# Tuning an antibody against a helix-turn-helix protein

The starting design was an antibody Fv set against a largely helical patch of an HTH cro/C1-type domain-containing protein from Gammaproteobacteria. All structures here were computed, and each effect on binding comes from a calculated assessment of the interface, not from an experiment.

Target: MEALTGGRLTLGETIQAIRQCDEIKQSDFAKKLGVSKSYLCDLEKNRKEVSLKKAVEFAKILEYSEEFFVQLALEDMFERQGLHFELKVSKAA

Starting design: VH: EVQLVESGGGLVQPGGSLRLSCAASGYTSSRYIMNWVRQAPGKGLEWMGWIRTSSGKTIYADSVKGRFTFSLDTSKSTAYLQMNSLRAEDTAVYYCARSIHFIGLAYWGQGTLVTVSS VL: DIQMTQSPSSLSASVGDRVTITCKASQNISYQLAWYQQKPGKAPKALIYSTRFLASGVPYRFSGSGSGTDFTLTISSLQPEDFATYYCQQYNSGPYTFGQGTKVEIK

Backbone model:
Amino acid sequence: MEALTGGRLTLGETIQAIRQCDEIKQSDFAKKLGVSKSYLCDLEKNRKEVSLKKAVEFAKILEYSEEFFVQLALEDMFERQGLHFELKVSKAA
Amino acid sequence: EVQLVESGGGLVQPGGSLRLSCAASGYTSSRYIMNWVRQAPGKGLEWMGWIRTSSGKTIYADSVKGRFTFSLDTSKSTAYLQMNSLRAEDTAVYYCARSIHFIGLAYWGQGTLVTVSS
Amino acid sequence: DIQMTQSPSSLSASVGDRVTITCKASQNISYQLAWYQQKPGKAPKALIYSTRFLASGVPYRFSGSGSGTDFTLTISSLQPEDFATYYCQQYNSGPYTFGQGTKVEIK
């Protein structure tokens, strides 16, 4: 797996790395996520903003932590506004 | 809750063989990487390799390559570690640990002790 | 192979102390570093993954930082249950090597 940009970890980069580590074609992975191949391509390259509901859905499909995916999606949203925060997310009791 | 339980450890003579099992229970993905990690008494952790459940692809650390083999029985949600040509320096607690890609070793078993001694 | 070097090898600290443990990689591992806690007779437990993300159930007094080759685990106010051995691990490329460990003891 190739090193990322050396900056902040994004949700798109995380999803791409999961696909590449499992050696799955982008088209097959898009089917798994319930999205088009073009959507997945944009997502992996950080050209597509992912809603929080979509982030939770992807985490469930991929069997990853929902908190982790939501945290990444929120940090991505903050960065698009020029805000540089690290967030901590937990599920409400 | 995901649980991993190792079994099959015990006392074995040098040159002997032993097979360890790692049974998974609770909610678990069919696609993950099972890692084997050992810890000699009083020492640090040593990564031994992994097996990818989706393909059966394996990677071994040089210290065990050729002597140890990882395998799977997906119908039983169980991973196996076959150890051959055992040496005294293989004495350790053996852990299985599940990684979910690059998040690291999220789930660990409690370990099983293997003692290689005359 | 990527070597992971932890500092210090051991330390003594009191409850309430701020504790800092460092981990240096022999080459760039980006953010692909995890921290584990191990108590005597127990299996390791995940604390932090991807440099700074807390594993489930880990208290907020634990934090991680760093990138590239230099990484830090911080415990902001040491608690009695935090006396343990801590390991870093890189998972950038195989073999996925561990640091040698840092033992945190009660002063």

Numbering runs sequentially along each chain, without an antibody numbering scheme. Heavy-chain CDR-H3 lay across the target's A17, I18, C21, Y64 and F68, while CDR-H1 reached target E63 and CDR-H2 reached E23. Light-chain CDR-L2 and the nearby framework met the target's F68, Q71, L72, E75 and K88. Each round altered the best design so far, called the parent.

## Round 1

Heavy-chain R31→I was paired with light-chain F53→Y. The arginine sat near the like-charged target K32, and the phenylalanine rested against target F68, Q71 and L72.

The pair was expected to reduce affinity and was dropped. The variant could not be placed reliably on the target, and either substitution could have been responsible.

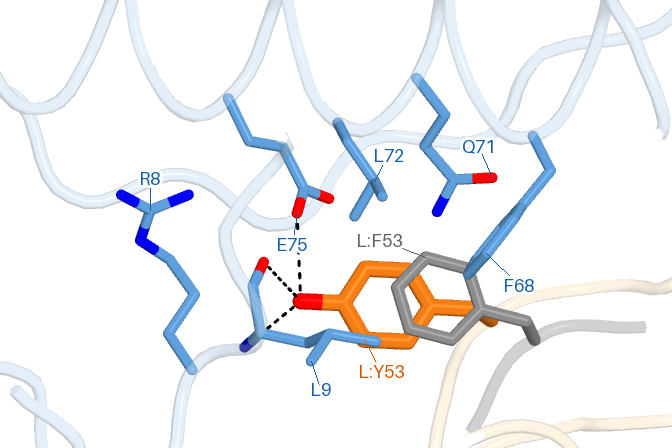
Light-chain F53→Y near target F68, Q71 and L72, with the old side chain gray, the new one orange and target residues blue. Throughout, dashed lines are the polar contacts of just the one model drawn; a bond that most other predictions lack is treated as absent in the text.

## Round 2

Light-chain S30→G trimmed a CDR-L1 serine that had no consistent contact with the target.

Predicted affinity was essentially unchanged, so the parent stayed. Glycine made no lasting contact either, suggesting that this side chain contributed little.

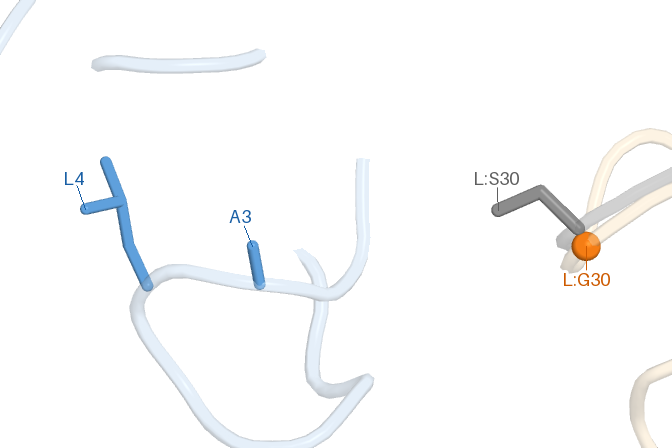
Light-chain S30→G with target A3 and L4.

## Round 3

Light-chain F53→L, on its own, replaced the ring lying against target F68, Q71 and L72.

This was expected to reduce affinity, and phenylalanine was kept. No dependable binding arrangement emerged. Leucine is hydrophobic too, but it probably could not supply the broad, flat face that a ring offers this helix.

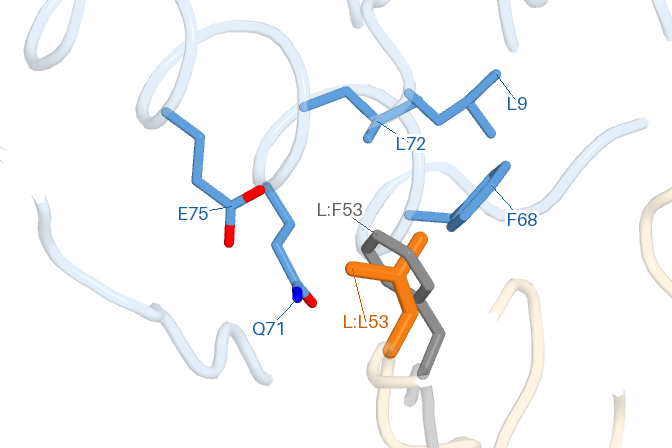
Light-chain F53→L beside target F68, Q71 and L72.

## Round 4

Heavy-chain I100→G removed a CDR-H3 side chain that leaned on target Y64, to which the residue's backbone also hydrogen-bonded.

Affinity was expected to stay about level, and the parent was retained. Glycine only grazed Y64. Elsewhere, heavy-chain K57 lost its salt bridge to target E23, while heavy-chain R31 moved away from target K32 and bonded to the backbone of D22. These gains and losses may have offset one another.

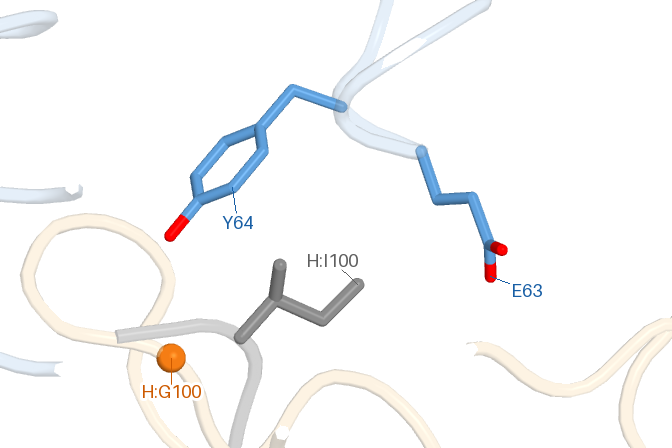
Heavy-chain I100→G next to target E63 and Y64.

## Round 5

Heavy-chain T28→K accompanied light-chain F53→L. The threonine just brushed target E63, and the phenylalanine covered target F68, Q71 and L72.

An expected reduction in affinity ruled the pair out, and its position on the target was uncertain. Since F53→L had behaved this way alone, the lysine evidently offered no rescue, though its own effect remained unknown.

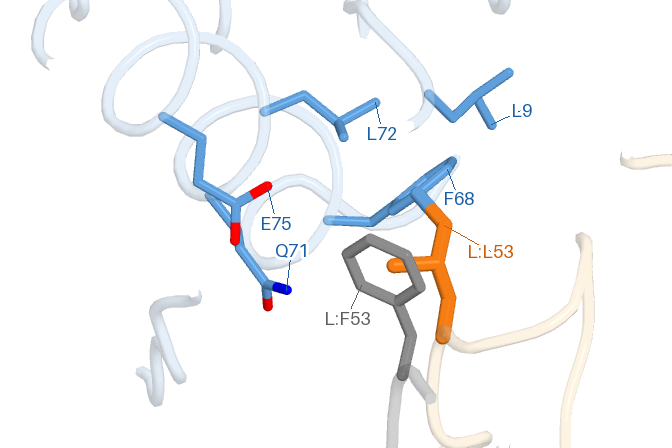
Light-chain F53→L with target F68, Q71, L72 and E75.

## Round 6

Heavy-chain S54→K was combined with light-chain L54→M. The CDR-H2 serine had no regular target partner, and the CDR-L2 leucine only skimmed target K88.

Together they were expected to enhance affinity, and this design became the parent. The methionine settled against K88, perhaps because its flexible chain could follow the lysine's hydrocarbon stem, while heavy-chain K54 found no stable partner. Heavy-chain R31 gained a hydrogen bond to the backbone of target L62, although CDR-H2 lost bonds to target C21 and E23. Neither substitution could be credited separately.

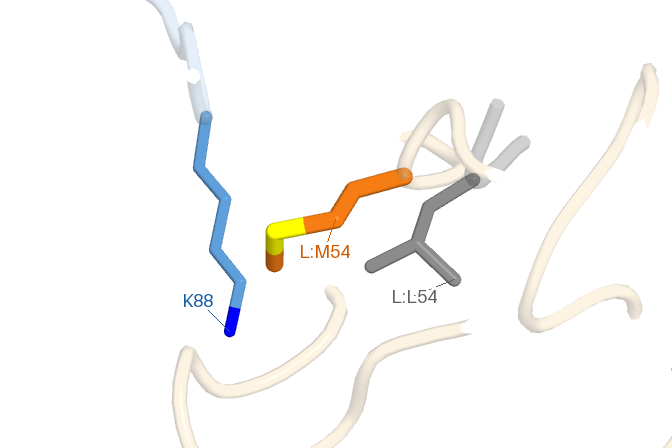
Light-chain L54→M beside target K88.

## Round 7

Heavy-chain H101→L changed the middle of CDR-H3. In this parent, the histidine touched target M1 and C21, and its backbone hydrogen-bonded to target Y64.

The substitution was expected to enhance affinity and was carried forward. Leucine kept the backbone bond and the M1 contact, and it nestled against target A17 and I18 instead of C21. That nonpolar helix surface probably suited leucine better than a polar imidazole ring.

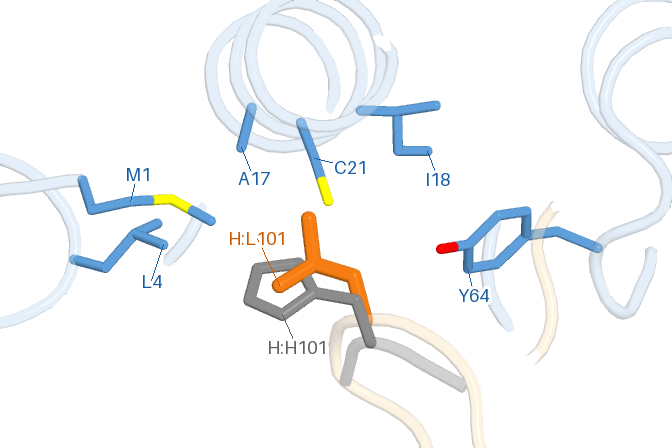
Heavy-chain H101→L among target M1, A17, I18, C21 and Y64.

## Round 8

Heavy-chain F102→V shortened the neighboring residue, whose ring contacted target L9, T14, A17 and F68.

Affinity was expected to fall sharply, so the parent stood. Valine touched target T14, Y64 and F68 but no longer reached L9 or A17. The antibody shifted, and heavy-chain R31 lost its hold on target L62 and Y64. Valine was probably too small to fill the hydrophobic space, and new polar contacts elsewhere did not compensate.

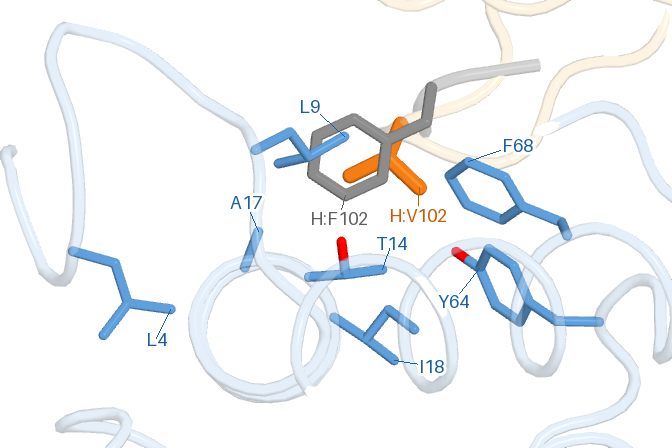
Heavy-chain F102→V surrounded by target L9, T14, A17, Y64 and F68.

## Round 9

Heavy-chain L101→P came with light-chain S30→G. The leucine lay against target M1, A17 and I18, with a backbone bond to Y64, and the serine glanced off target T5.

The combination was expected to reduce affinity and was set aside. Proline preserved the backbone bond but traded leucine's side-chain contacts for target C21, while glycine lightly met target T5 and G6. Because S30→G had been neutral in an earlier parent, the lost leucine contacts were the likelier cause.

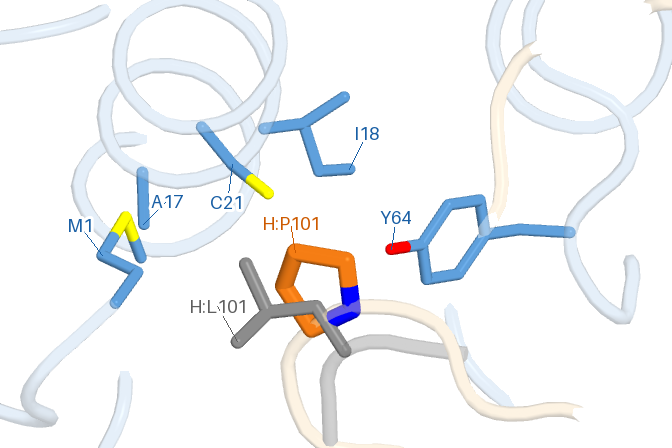
Heavy-chain L101→P near target A17, I18, C21 and Y64.

## Round 10

Light-chain Y49→R and F53→L replaced two aromatic residues. Both touched target F68, and F53 also reached target Q71 and L72.

This pair was expected to reduce affinity greatly and was discarded. No trustworthy bound orientation was found. Stripping both rings from F68 and introducing a charge beside it plausibly disrupted the hydrophobic cluster, but the arginine was not tested alone.

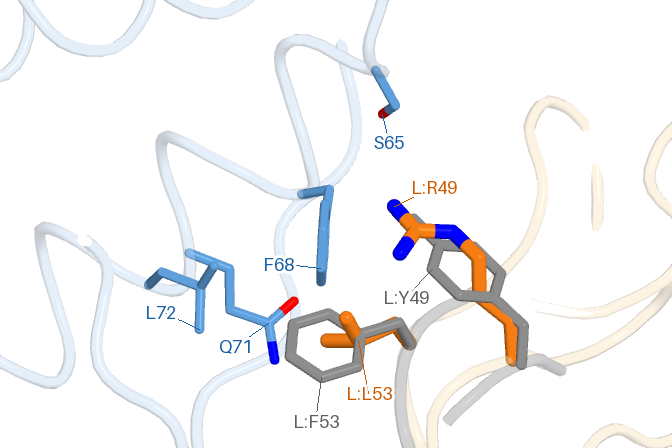
Light-chain Y49→R and F53→L, overlaid on the parent's pose, with target S65, F68, Q71 and L72.

## Round 11

Heavy-chain R31→E and L101→Y were made together. By now the arginine formed a salt bridge with target D22, bonded to the L62 backbone and touched I18 and Y64, still close to K32. The leucine contacted target M1, A17 and I18, and its backbone bonded to Y64.

A large reduction in affinity was expected, and neither substitution was kept. The antibody moved on the target. Glutamate lay against the acidic D22 without arginine's bonds, while tyrosine kept the backbone bond and touched A17 and C21 but lost M1 and I18. Charge reversal and added bulk could each have contributed.

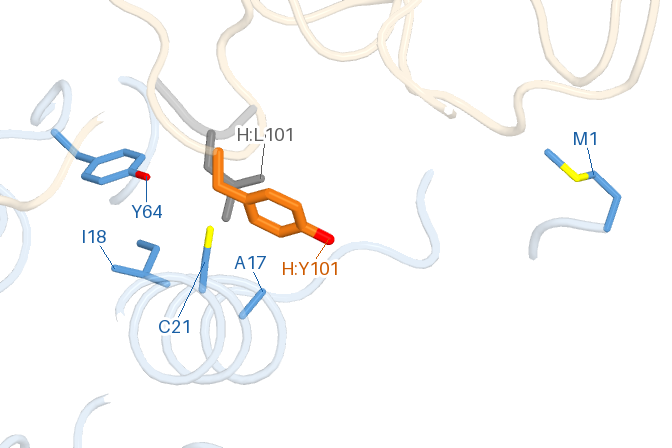
Heavy-chain L101→Y with target A17, I18, C21 and Y64.

## Round 12

Heavy-chain R31→K exchanged one basic residue for another at the position linked to target D22, L62, I18 and Y64.

Little change in affinity was expected, so arginine remained. Lysine held the D22 salt bridge but gave up the other contacts, along with the close approach to target K32. This suggested that positive charge near D22 mattered more than arginine's particular shape.

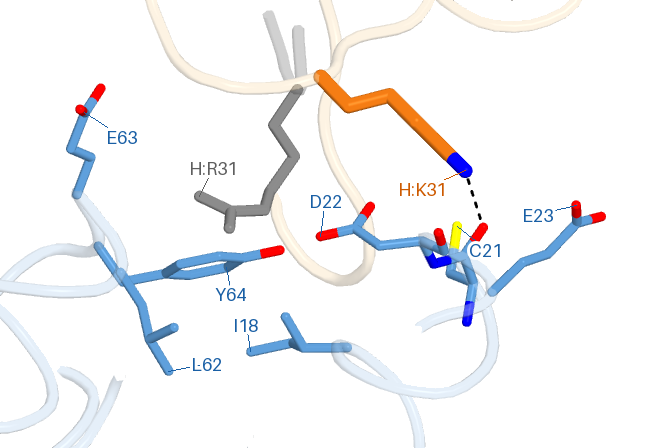
Heavy-chain R31→K near target I18, D22, L62 and Y64.

## Round 13

Light-chain F53→I put a branched aliphatic residue in place of the ring spanning target F68, Q71 and L72.

It was expected to reduce affinity severely and was not adopted. Isoleucine reached only F68, leaving Q71 and L72 behind. As with leucine, hydrophobicity without the ring's shape and reach appeared insufficient.

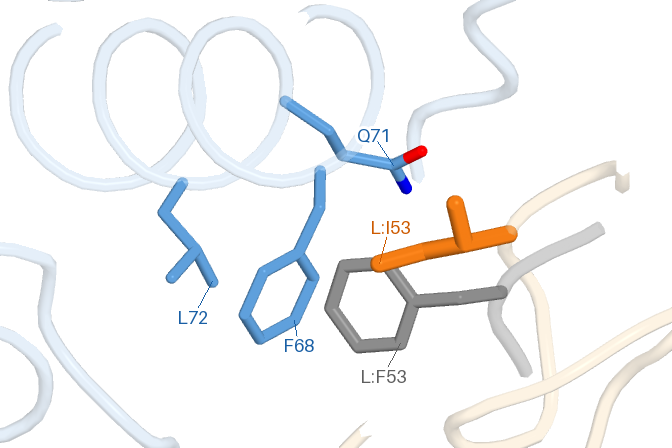
Light-chain F53→I facing target F68, Q71 and L72.

## Round 14

Heavy-chain T53→I in CDR-H2 was joined by heavy-chain A106→D in CDR-H3. Neither original residue made sustained contact with the target.

The pair was expected to enhance affinity and became the new parent. Neither replacement engaged the target, and heavy-chain R31 lost its contact with target Y64, so the contacts did not explain the gain. An indirect effect on loop shape, from either substitution, was possible.

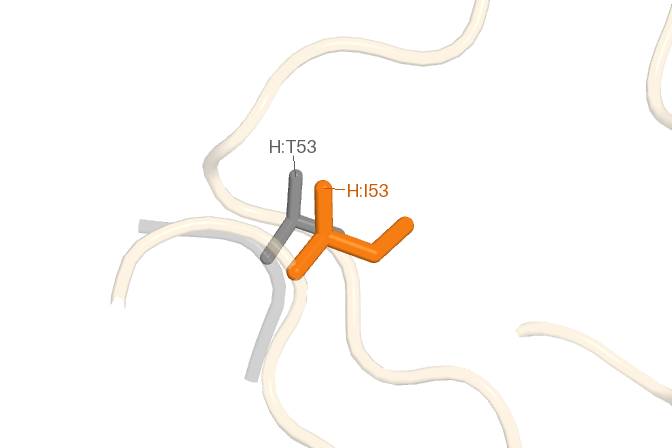
Heavy-chain T53→I, with no target residue near enough to be drawn.

## Round 15

Heavy-chain R31→W replaced the arginine that paired with target D22, bonded to the L62 backbone and sat near K32.

Tryptophan was expected to reduce affinity, leaving the parent in place. Its ring rested on target D22, I24 and K32, and the hydrogen bond to target E63 passed from heavy-chain Y27 to T28. The extra surface contact apparently did not repay the lost salt bridge.

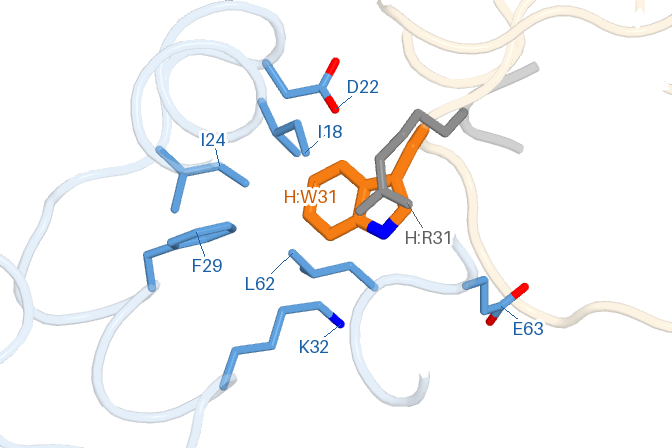
Heavy-chain R31→W among target D22, I24, K32, L62 and E63.

## What the target wants

The best design came from round 14 and carried heavy-chain T53→I, S54→K, H101→L and A106→D, plus light-chain L54→M. It was expected to have much higher affinity than the starting design, although confidence in its modelled interface was only moderate.

Final design: VH: EVQLVESGGGLVQPGGSLRLSCAASGYTSSRYIMNWVRQAPGKGLEWMGWIRIKSGKTIYADSVKGRFTFSLDTSKSTAYLQMNSLRAEDTAVYYCARSILFIGLDYWGQGTLVTVSS VL: DIQMTQSPSSLSASVGDRVTITCKASQNISYQLAWYQQKPGKAPKALIYSTRFMASGVPYRFSGSGSGTDFTLTISSLQPEDFATYYCQQYNSGPYTFGQGTKVEIK

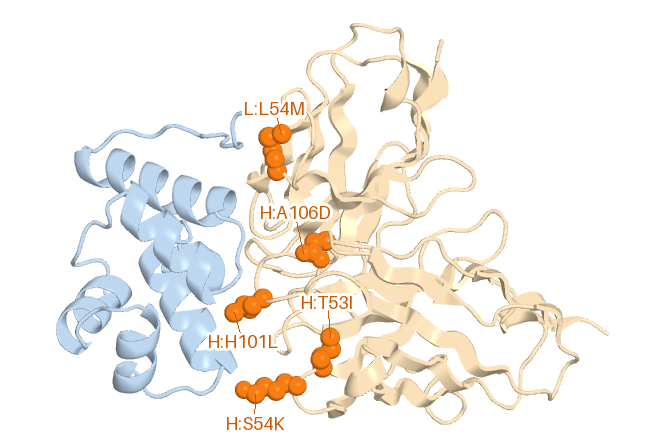
The final complex, with the target pale blue, the antibody pale orange and side chains that differ from the start as orange spheres.

The predictions favored a hydrophobic center held by two phenylalanines: heavy-chain F102 against target L9, T14, A17 and F68, and light-chain F53 across target F68, Q71 and L72. Heavy-chain I103 and light-chain Y49 also flanked F68, though neither was varied alone. At heavy-chain 101, leucine suited target A17 and I18 better than histidine, and designs containing proline or tyrosine there fared worse.

At the rim, the predictions favored arginine or lysine at heavy-chain 31, opposite target D22. Heavy-chain 100 and light-chain 30 tolerated glycine, while the remaining retained substitutions were supported only as pairs. The changes to avoid, on this computed evidence, were replacing either phenylalanine with a smaller aliphatic residue and giving up the positive charge beside D22.